Target, DUF427 domain-containing protein: MTSSGHRITIGPADGPVRVERDGEPVAESSRALALHETGCPVRLYLPPEDVRTDLLEPSATRTYCPFKGTASYWSLPGRPDAVWAYLDPKPEVAAIKGHFCFYGPDGT

Starting nanobody, numbered sequentially: QVQLVETGGGLVQPGGSLRLSCTASGYTSDNHADNWVRQAPGKGLEWLSGIEISDGTTYYVDSVKGRFTISRDNAKNTLYLQMNSLQPDDTAVYFCARSRGGGYPYELQYWGQGTQVTVSS

Computed backbone of the complex, before any changes:
């Protein structure tokens, strides 16, 4: 249940998603989820099986989203806190549990 | 680095009013948003209200709309929450929080220590 005027919808991404950083392939998924949220750009959440988790360094950074829960962060080489996931999301967004989302030069 | 300090909590009787302040120091960006979040005893975090630093757009959870007003004094880098018609279930620790920069307002990274509000006869 969303509050009045704030909506989140989650569905399949519009096609395969590839993530590369500094020429390094990081992820490729045909199963990414697109999260649409009021006032926000579309975010692509990738299942962990499709991400090169050997490249991810855990970070102590945490953020709280009032609608999604607490996000955990990881760094890529040379890119601190460039990756996040909701490991225990609020029930309304349970579908993205454990899926990785990437900050990047493409504005995702 | 951003540091946030809340003041203005206290004990009030039902129907009373309080104004909370949150003074920020450190870096401030147009793509930050400031927020009030509370935690009642034994409960999780409850987001109440937010304000965008760039244009002052405000947002409220329905349960406080009409009773609580968020505002910001940009010259003082100070966030306010005016709380009216307080009731016992408004008793909580109230936190100010600032988003992580980069254009996504709901990634609350920076938190104050909180200020206690108690509504009791």
């Amino acid at each position: 249940m969303t509050s009045s005027g704030h909506r989140i919808t989650i569905g399949p991404a519009d096609g395969p998603v590839r993530v590369e950083r500094d020429g390094e392939p990081v992820a490729e998924s045909s199963r990414a989820l697109a999260l649409h949220e009021t006032g926000c750009p579309v975010r692509l959440y990738l299942p962990p099986e499709d991400v090169r988790t050997d490249l991810l360094e855990p970070s102590a950074t945490r953020t709280y989203c009032p609608f999604k829960g607490t996000a955990s962060y990881w760094s890529l080489p040379g890119r601190p806190d460039a990756v996040w996931a909701y490991l225990d999301p609020k029930p309304e967004v349970a579908a993205i549990k454990g899926h990785f989302c990437f900050y990047g030069p493409d504005g995702t | 680095q951003v540091q946030l300090v809340e003041t203005g909590g206290g004990l009030v009787q039902p129907g009373g009013s309080l104004r909370l302040s949150c003074t920020a120091s450190g870096y401030t960006s147009d793509n930050h948003a400031d927020n009030w979040v509370r935690q009642a005893p034994g409960k999780g975090l409850e987001w109440l209200s937010g304000i965008e630093i760039s244009d002052g757009t405000t947002y409220y959870v329905d349960s406080v709309k009409g009773r609580f007003t968020i505002s910001r004094d940009n010259a003082k880098n100070t966030l306010y929450l005016q709380m009216n018609s307080l009731q016992p279930d408004d008793t909580a620790v109230y936190f100010c929080a600032r988003s992580r920069g980069g254009g996504y307002p709901y990634e609350l990274q920076y938190w104050g220590q909180g200020t206690q509000v108690t509504v009791s006869s």

All structures and binding outcomes here are computed predictions, and none has been checked by experiment.

## Mutant 1

Problem: What do Y104R, Y106F and L108F, all in the binder's CDR3 loop, do to the starting design?

Solution: Predicted affinity decreases sharply. Originally, binder Tyr104 touches target Cys40, binder Tyr106 lies against target His6, Cys40, Pro66 and Phe67, and binder Leu108 shares a backbone hydrogen bond with target Tyr64. The mutant cannot be placed reliably, so the cause is unclear.

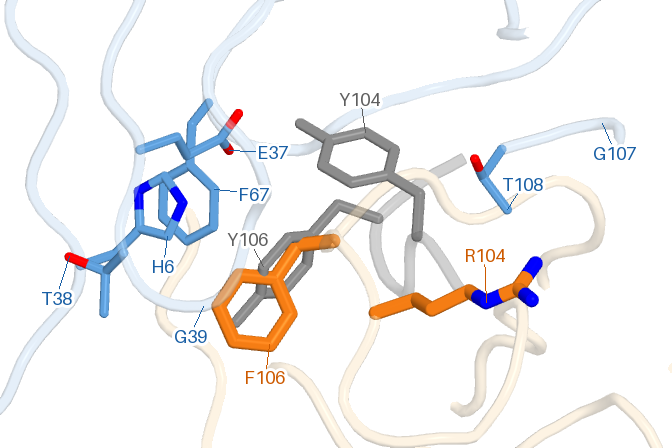
Y106F and Y104R near target His6, Glu37 and Phe67, with old side chains gray, new ones orange and target residues blue. Throughout, dashed lines are the polar contacts of just the one model drawn; only those that persist from model to model count as bonds in the text.

## Mutant 2

Problem: How does Y104D fare alone?

Solution: The predicted effect is positive. Binder Asp104 keeps the contact with target Cys40 and adds a salt bridge to target Arg43, which probably outweighs repulsion from nearby target Glu37. Binder Asp62 also meets target Ser4. This becomes the working design.

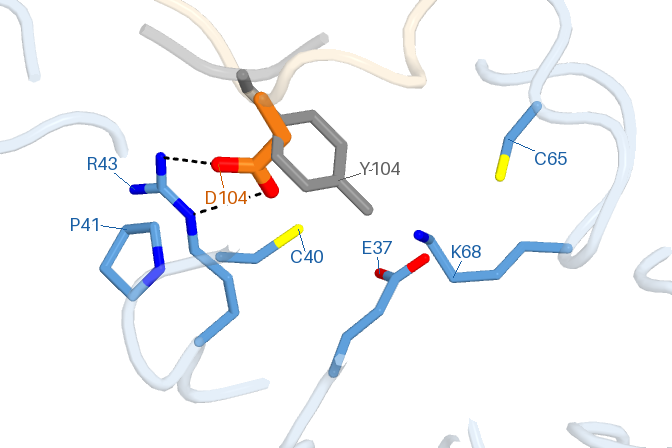
Y104D beside target Glu37, Cys40 and Arg43.

## Mutant 3

Problem: What follows from G102Y and E107Y in CDR3?

Solution: A large predicted loss. Binder Gly102 only grazes the target, while binder Glu107 touches target Thr63 and hydrogen-bonds to target Tyr103. Two aromatic rings may crowd the loop, but no dependable structure confirms this.

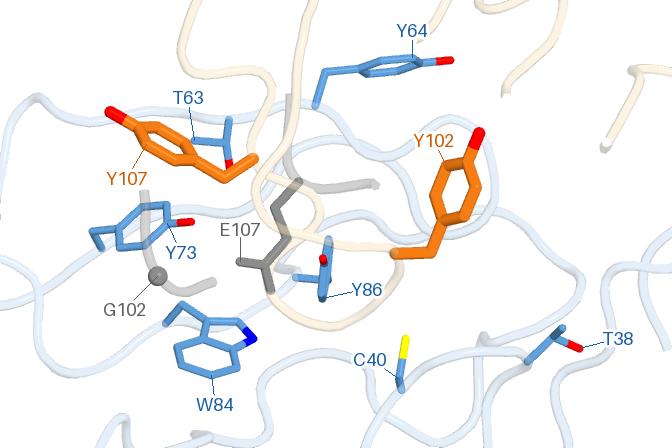
E107Y and G102Y with target Thr63, Tyr73 and Trp84.

## Mutant 4

Problem: How do the CDR3 mutations R100M and G102P affect the working design?

Solution: The mutant is predicted to bind far more weakly. Binder Arg100 rests against target Tyr73 and hydrogen-bonds to the target's Tyr103 and Asp81 backbone. Methionine cannot donate those bonds and proline restricts the loop, though either explanation is tentative because the mutant's placement is uncertain.

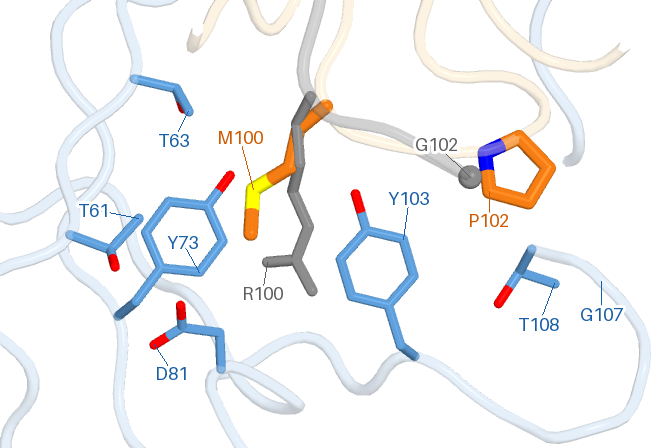
R100M and G102P near target Tyr73, Asp81 and Tyr103.

## Mutant 5

Problem: What happens when R100L accompanies L108F?

Solution: The predicted effect is strongly negative. Binder Arg100 gives up its polar tip, and binder Leu108, now beside target Pro66, becomes bulkier. No trustworthy complex emerges to separate their effects.

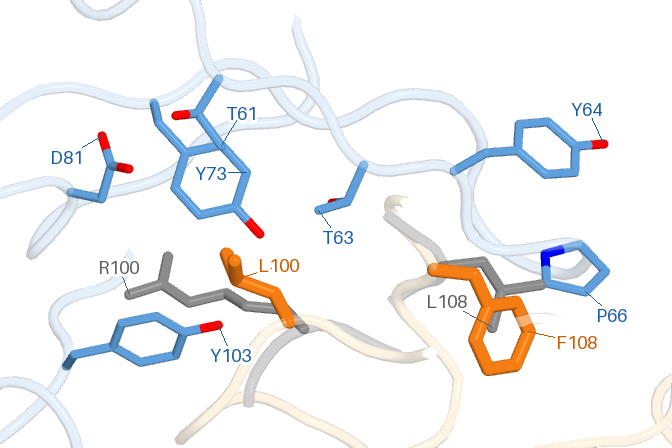
R100L and L108F with target Tyr64, Pro66 and Tyr73.

## Mutant 6

Problem: What is expected from R100G, D104H and L108I?

Solution: Predicted affinity decreases greatly. The binder loses the arginine that reaches target Asp81 and the acid that pairs with target Arg43, while its side chain beside target Pro66 is reshaped. The new contacts are unresolved.

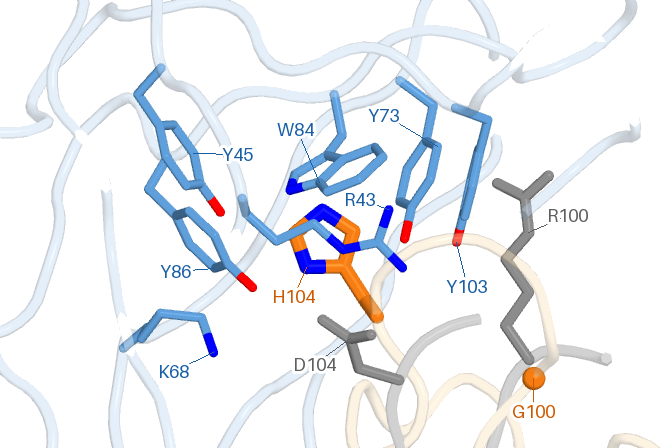
R100G and D104H, overlaid on the earlier design's pose, near target Arg43, Tyr73 and Tyr103.

## Mutant 7

Problem: What does R100F do by itself?

Solution: It brings a predicted loss. Binder Phe100 contacts target Thr63, Tyr73 and Asp81 but lacks arginine's hydrogen bonds, a possible cost in this version of the loop. Binder Glu107 also trades its bond to target Tyr103 for bonds to target Thr63, Lys68 and Tyr86.

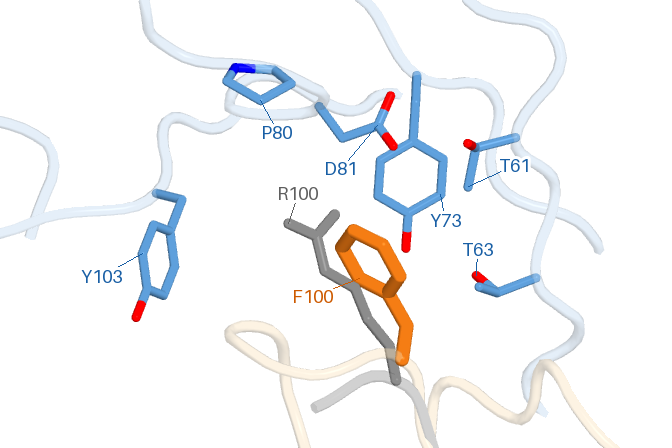
R100F beside target Thr63, Tyr73 and Asp81.

## Mutant 8

Problem: How does G102P combine with L108F?

Solution: The mutant is predicted to bind more weakly. Binder Phe108 keeps the backbone bond and touches target Tyr64 as well as Pro66, but binder Pro102 finds no lasting partner. Binder Arg100 loses its bond to target Asp81 and approaches the like-charged target Arg43, suggesting an unfavorable loop shift.

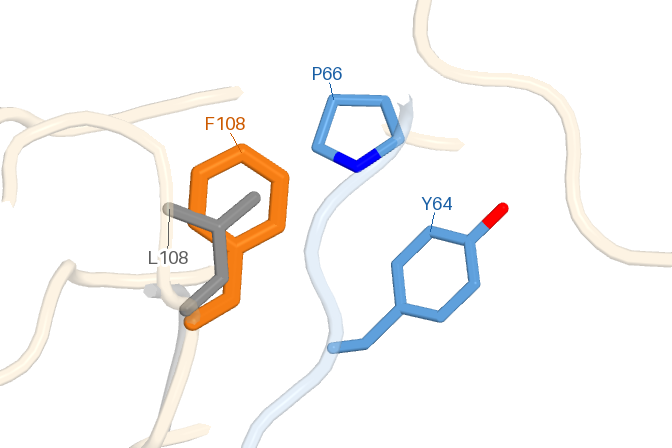
L108F beside target Tyr64 and Pro66.

## Mutant 9

Problem: What results from Y106I, L108N and Q109W in CDR3?

Solution: The predicted loss is large. Binder Tyr106 nestles among target His6, Glu37, Cys40 and Phe67 and bonds to the target Thr38 backbone, which isoleucine's side chain cannot do. Binder Leu108 and Gln109, against target Pro66 and Thr63, change too, and no credible model apportions the blame.

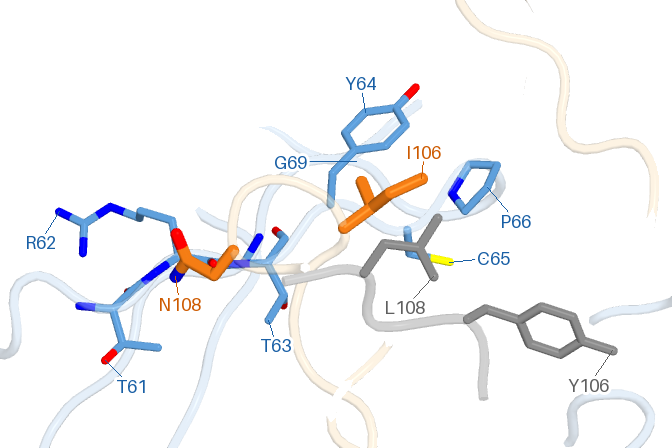
Y106I and L108N, overlaid on the earlier design's pose, near target Thr63, Tyr64 and Pro66.

## Mutant 10

Problem: How do D104H and L108F fare together?

Solution: Predicted affinity decreases steeply. Binder His104 hydrogen-bonds to target Arg43 and touches target Trp84 and Tyr103, but the salt bridge and target Cys40 contact disappear. Binder Phe108 retains leucine's contacts, so the missing charge is the likelier cause.

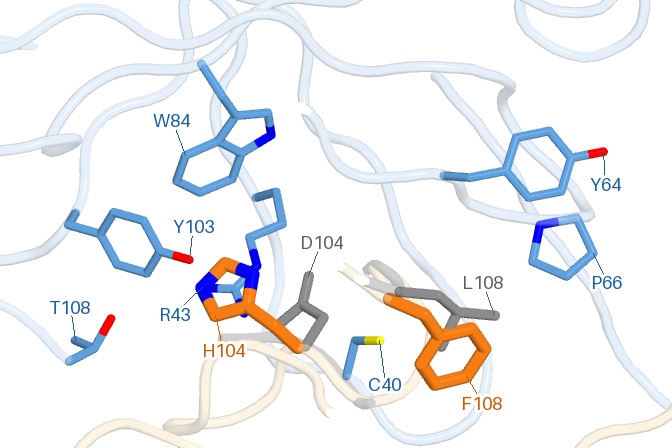
D104H and L108F with target Arg43, Pro66 and Trp84.

## Mutant 11

Problem: What is the effect of R100L alone?

Solution: The predicted effect is negative. Binder Leu100 leans on target Thr63 and Tyr73 without arginine's bonds to target Asp81 and Tyr103, and binder Glu107 switches partners as in mutant 7. Hydrophobic bulk appears to be a poor substitute here.

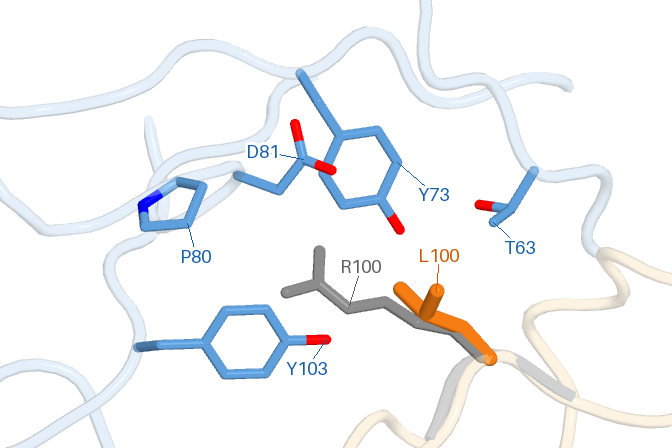
R100L near target Thr63, Tyr73 and Asp81.

## Mutant 12

Problem: What comes of R100M, D104E and Y106R?

Solution: This mutant is predicted to bind much more weakly. Binder position 104 stays acidic but lengthens beside target Arg43, position 100 loses its hydrogen-bonding group, and a flexible cation replaces the ring against target Phe67. The resulting arrangement is too uncertain to interpret.

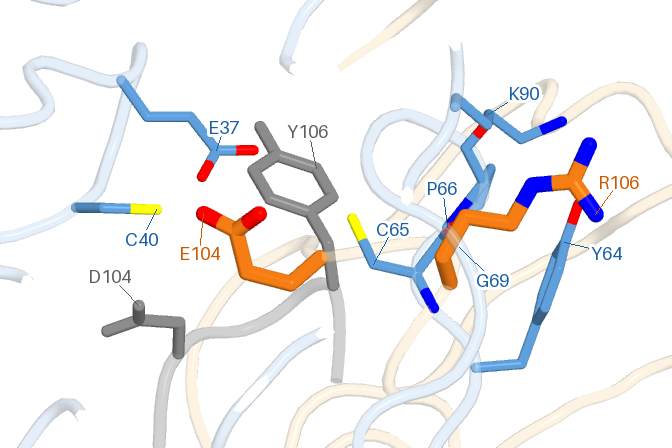
Y106R and D104E, overlaid on the earlier design's pose, near target Glu37, Cys40 and Pro66.

## Mutant 13

Problem: How does CDR3 respond to R100F, G103H and L108F?

Solution: With a large predicted loss. Binder Gly103 merely brushes target Tyr103, and the mutant has no reliable placement. R100F alone costs less, so one or both of its companions probably contribute.

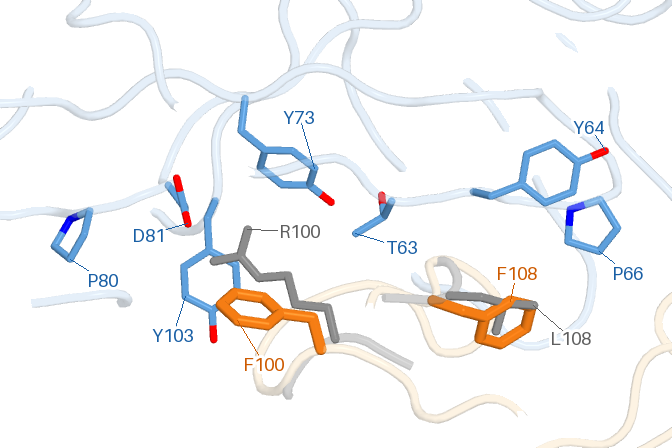
R100F and L108F with target Tyr64, Pro66 and Tyr73.

## Mutant 14

Problem: What does G103L do on its own?

Solution: Predicted affinity decreases. A faint contact with target Tyr103 becomes a faint one with target Arg43, and binder Glu107 again switches partners. The contacts explain little, but the loop may need glycine's flexibility.

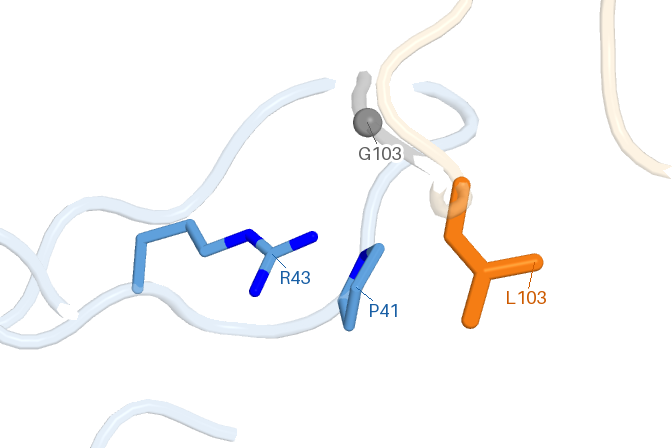
G103L near target Pro41 and Arg43, with the old binder overlaid on the new pose.

## Mutant 15

Problem: What happens with G103V and D104Y?

Solution: The predicted effect is heavily negative. Restoring binder Tyr104 removes the charge paired with target Arg43, and valine may stiffen the adjoining backbone. Where this mutant would sit is unclear.

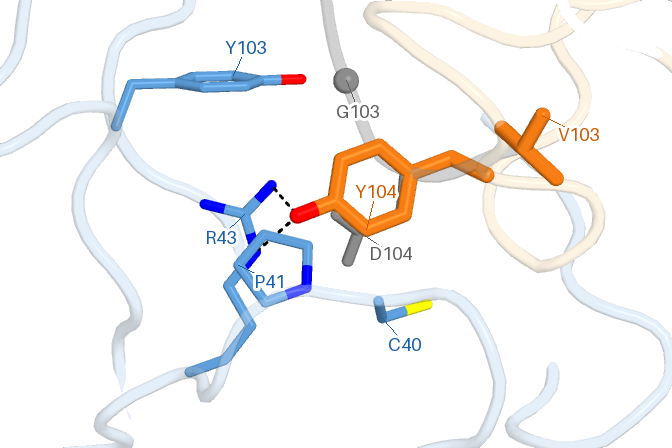
D104Y and G103V near target Cys40, Arg43 and Tyr103.

## Mutant 16

Problem: What follows from E52F in CDR2 with E107Q in CDR3?

Solution: A predicted gain. Binder Glu52 has no stable partner, whereas Phe52 lies against target Gly39. Binder Gln107 stays on target Thr63 and hydrogen-bonds to target Tyr73 instead of Tyr103. Added packing or reduced negative charge could be responsible, and both mutations enter the working design.

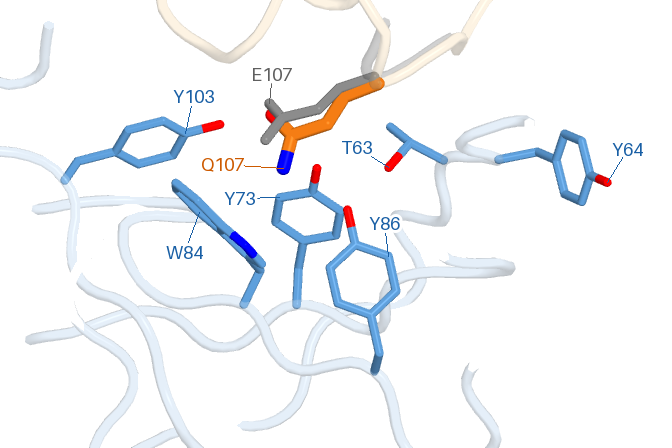
E107Q among target Thr63, Tyr73 and Tyr103.

## Mutant 17

Problem: How do R100A and P105I change matters in CDR3?

Solution: Predicted affinity increases. Binder Ala100 loses arginine's hydrogen bonds, and binder Ile105 only skims target Thr38 and Cys40, where proline rested on Cys40. Elsewhere, binder Gly102 gains a backbone bond to target Arg43, binder Asp62 pairs backbones with target Ser4, and binder Gln107 meets target Trp84. The loop may settle better overall, and both mutations are kept.

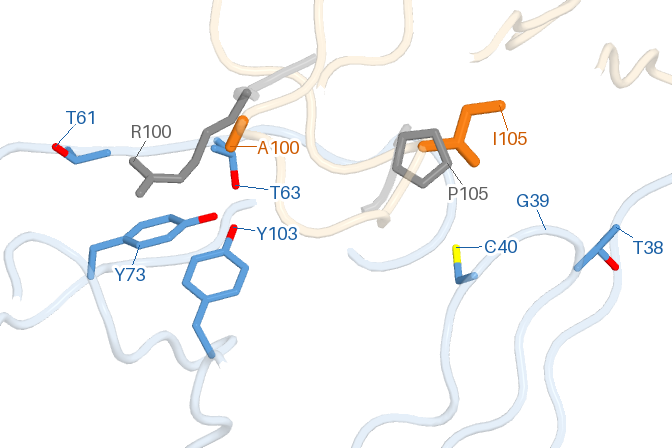
R100A and P105I with target Thr38, Cys40 and Tyr73.

## Mutant 18

Problem: What is expected from G101V, G102S and Q107E in CDR3?

Solution: The mutant is predicted to bind more tightly. Binder Val101 preserves a backbone bond to target Tyr103, while binder Ser102 exchanges glycine's bond to target Arg43 for one to the target Asp81 backbone. Binder Glu107 leaves target Tyr73 and Trp84 for a salt bridge with target Lys68 and a hydrogen bond to target Tyr86, despite nearby target Glu37. These polar pairings plausibly help together, and all three mutations join the working design.

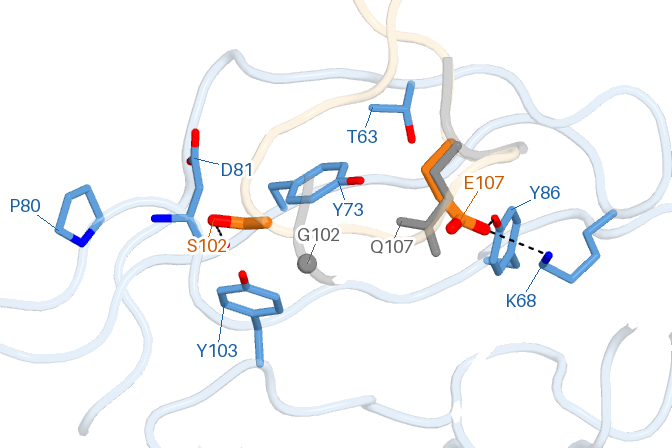
Q107E and G102S with target Lys68, Asp81 and Tyr86.

## Mutant 19

Problem: How do G103N and Y106W fare?

Solution: They bring a large predicted loss. Binder Trp106 keeps most of tyrosine's contacts but loses target Cys40, and binder Asn103 has no consistent partner. The bonds from binder Val101, Ser102 and Asp62 to target Tyr103, Asp81 and Gly5 vanish, suggesting that one or both larger residues shift the fit.

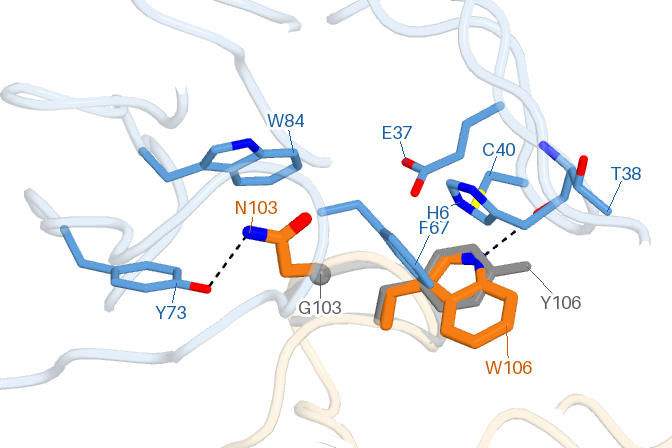
Y106W and G103N near target His6, Cys40 and Phe67.

## What the target wants

The best design is mutant 18, predicted to bind far more tightly than the start: QVQLVETGGGLVQPGGSLRLSCTASGYTSDNHADNWVRQAPGKGLEWLSGIFISDGTTYYVDSVKGRFTISRDNAKNTLYLQMNSLQPDDTAVYFCARSAVSGDIYELQYWGQGTQVTVSS

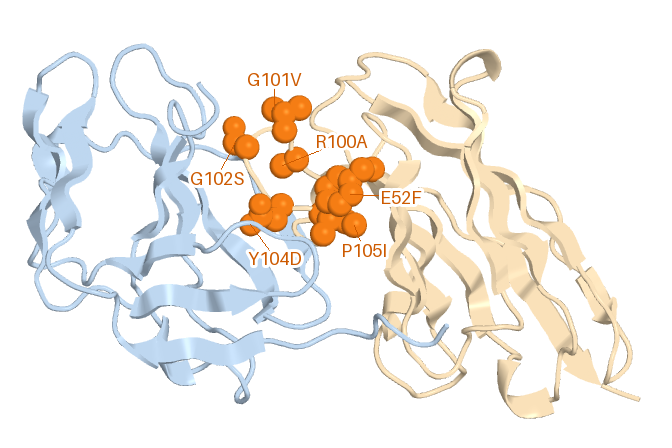
The final complex, with the target pale blue, the binder pale orange and side chains that differ from the start as orange spheres.

The predictions favor a CDR3 that matches the target's positive charges with acids: binder Asp104 for target Arg43 and binder Glu107 for target Lys68. Only Y104D shows a predicted gain in isolation, and the Lys68 pairing also appears in mutants that lose ground.

They also favor binder Tyr106 against target Cys40 and Phe67, and binder Leu108 beside target Pro66 with its backbone paired to target Tyr64. The hydrophobic framework residues Leu45, Trp47 and Trp111 cover the target's Tyr64, Pro66 and Phe67. Binder Val101 and the small, polar Ser102 supply hydrogen bonds to target Tyr103 and Asp81. Like binder Phe52, Ala100 and Ile105, they are supported only in combination.

In the binder, the predictions argue against losing the acid at 104, enlarging Gly103, or placing leucine or phenylalanine at 100. Every mutant that replaces Tyr106 or Leu108, or puts proline or tyrosine at 102, also shows a predicted loss, although each carries other mutations too.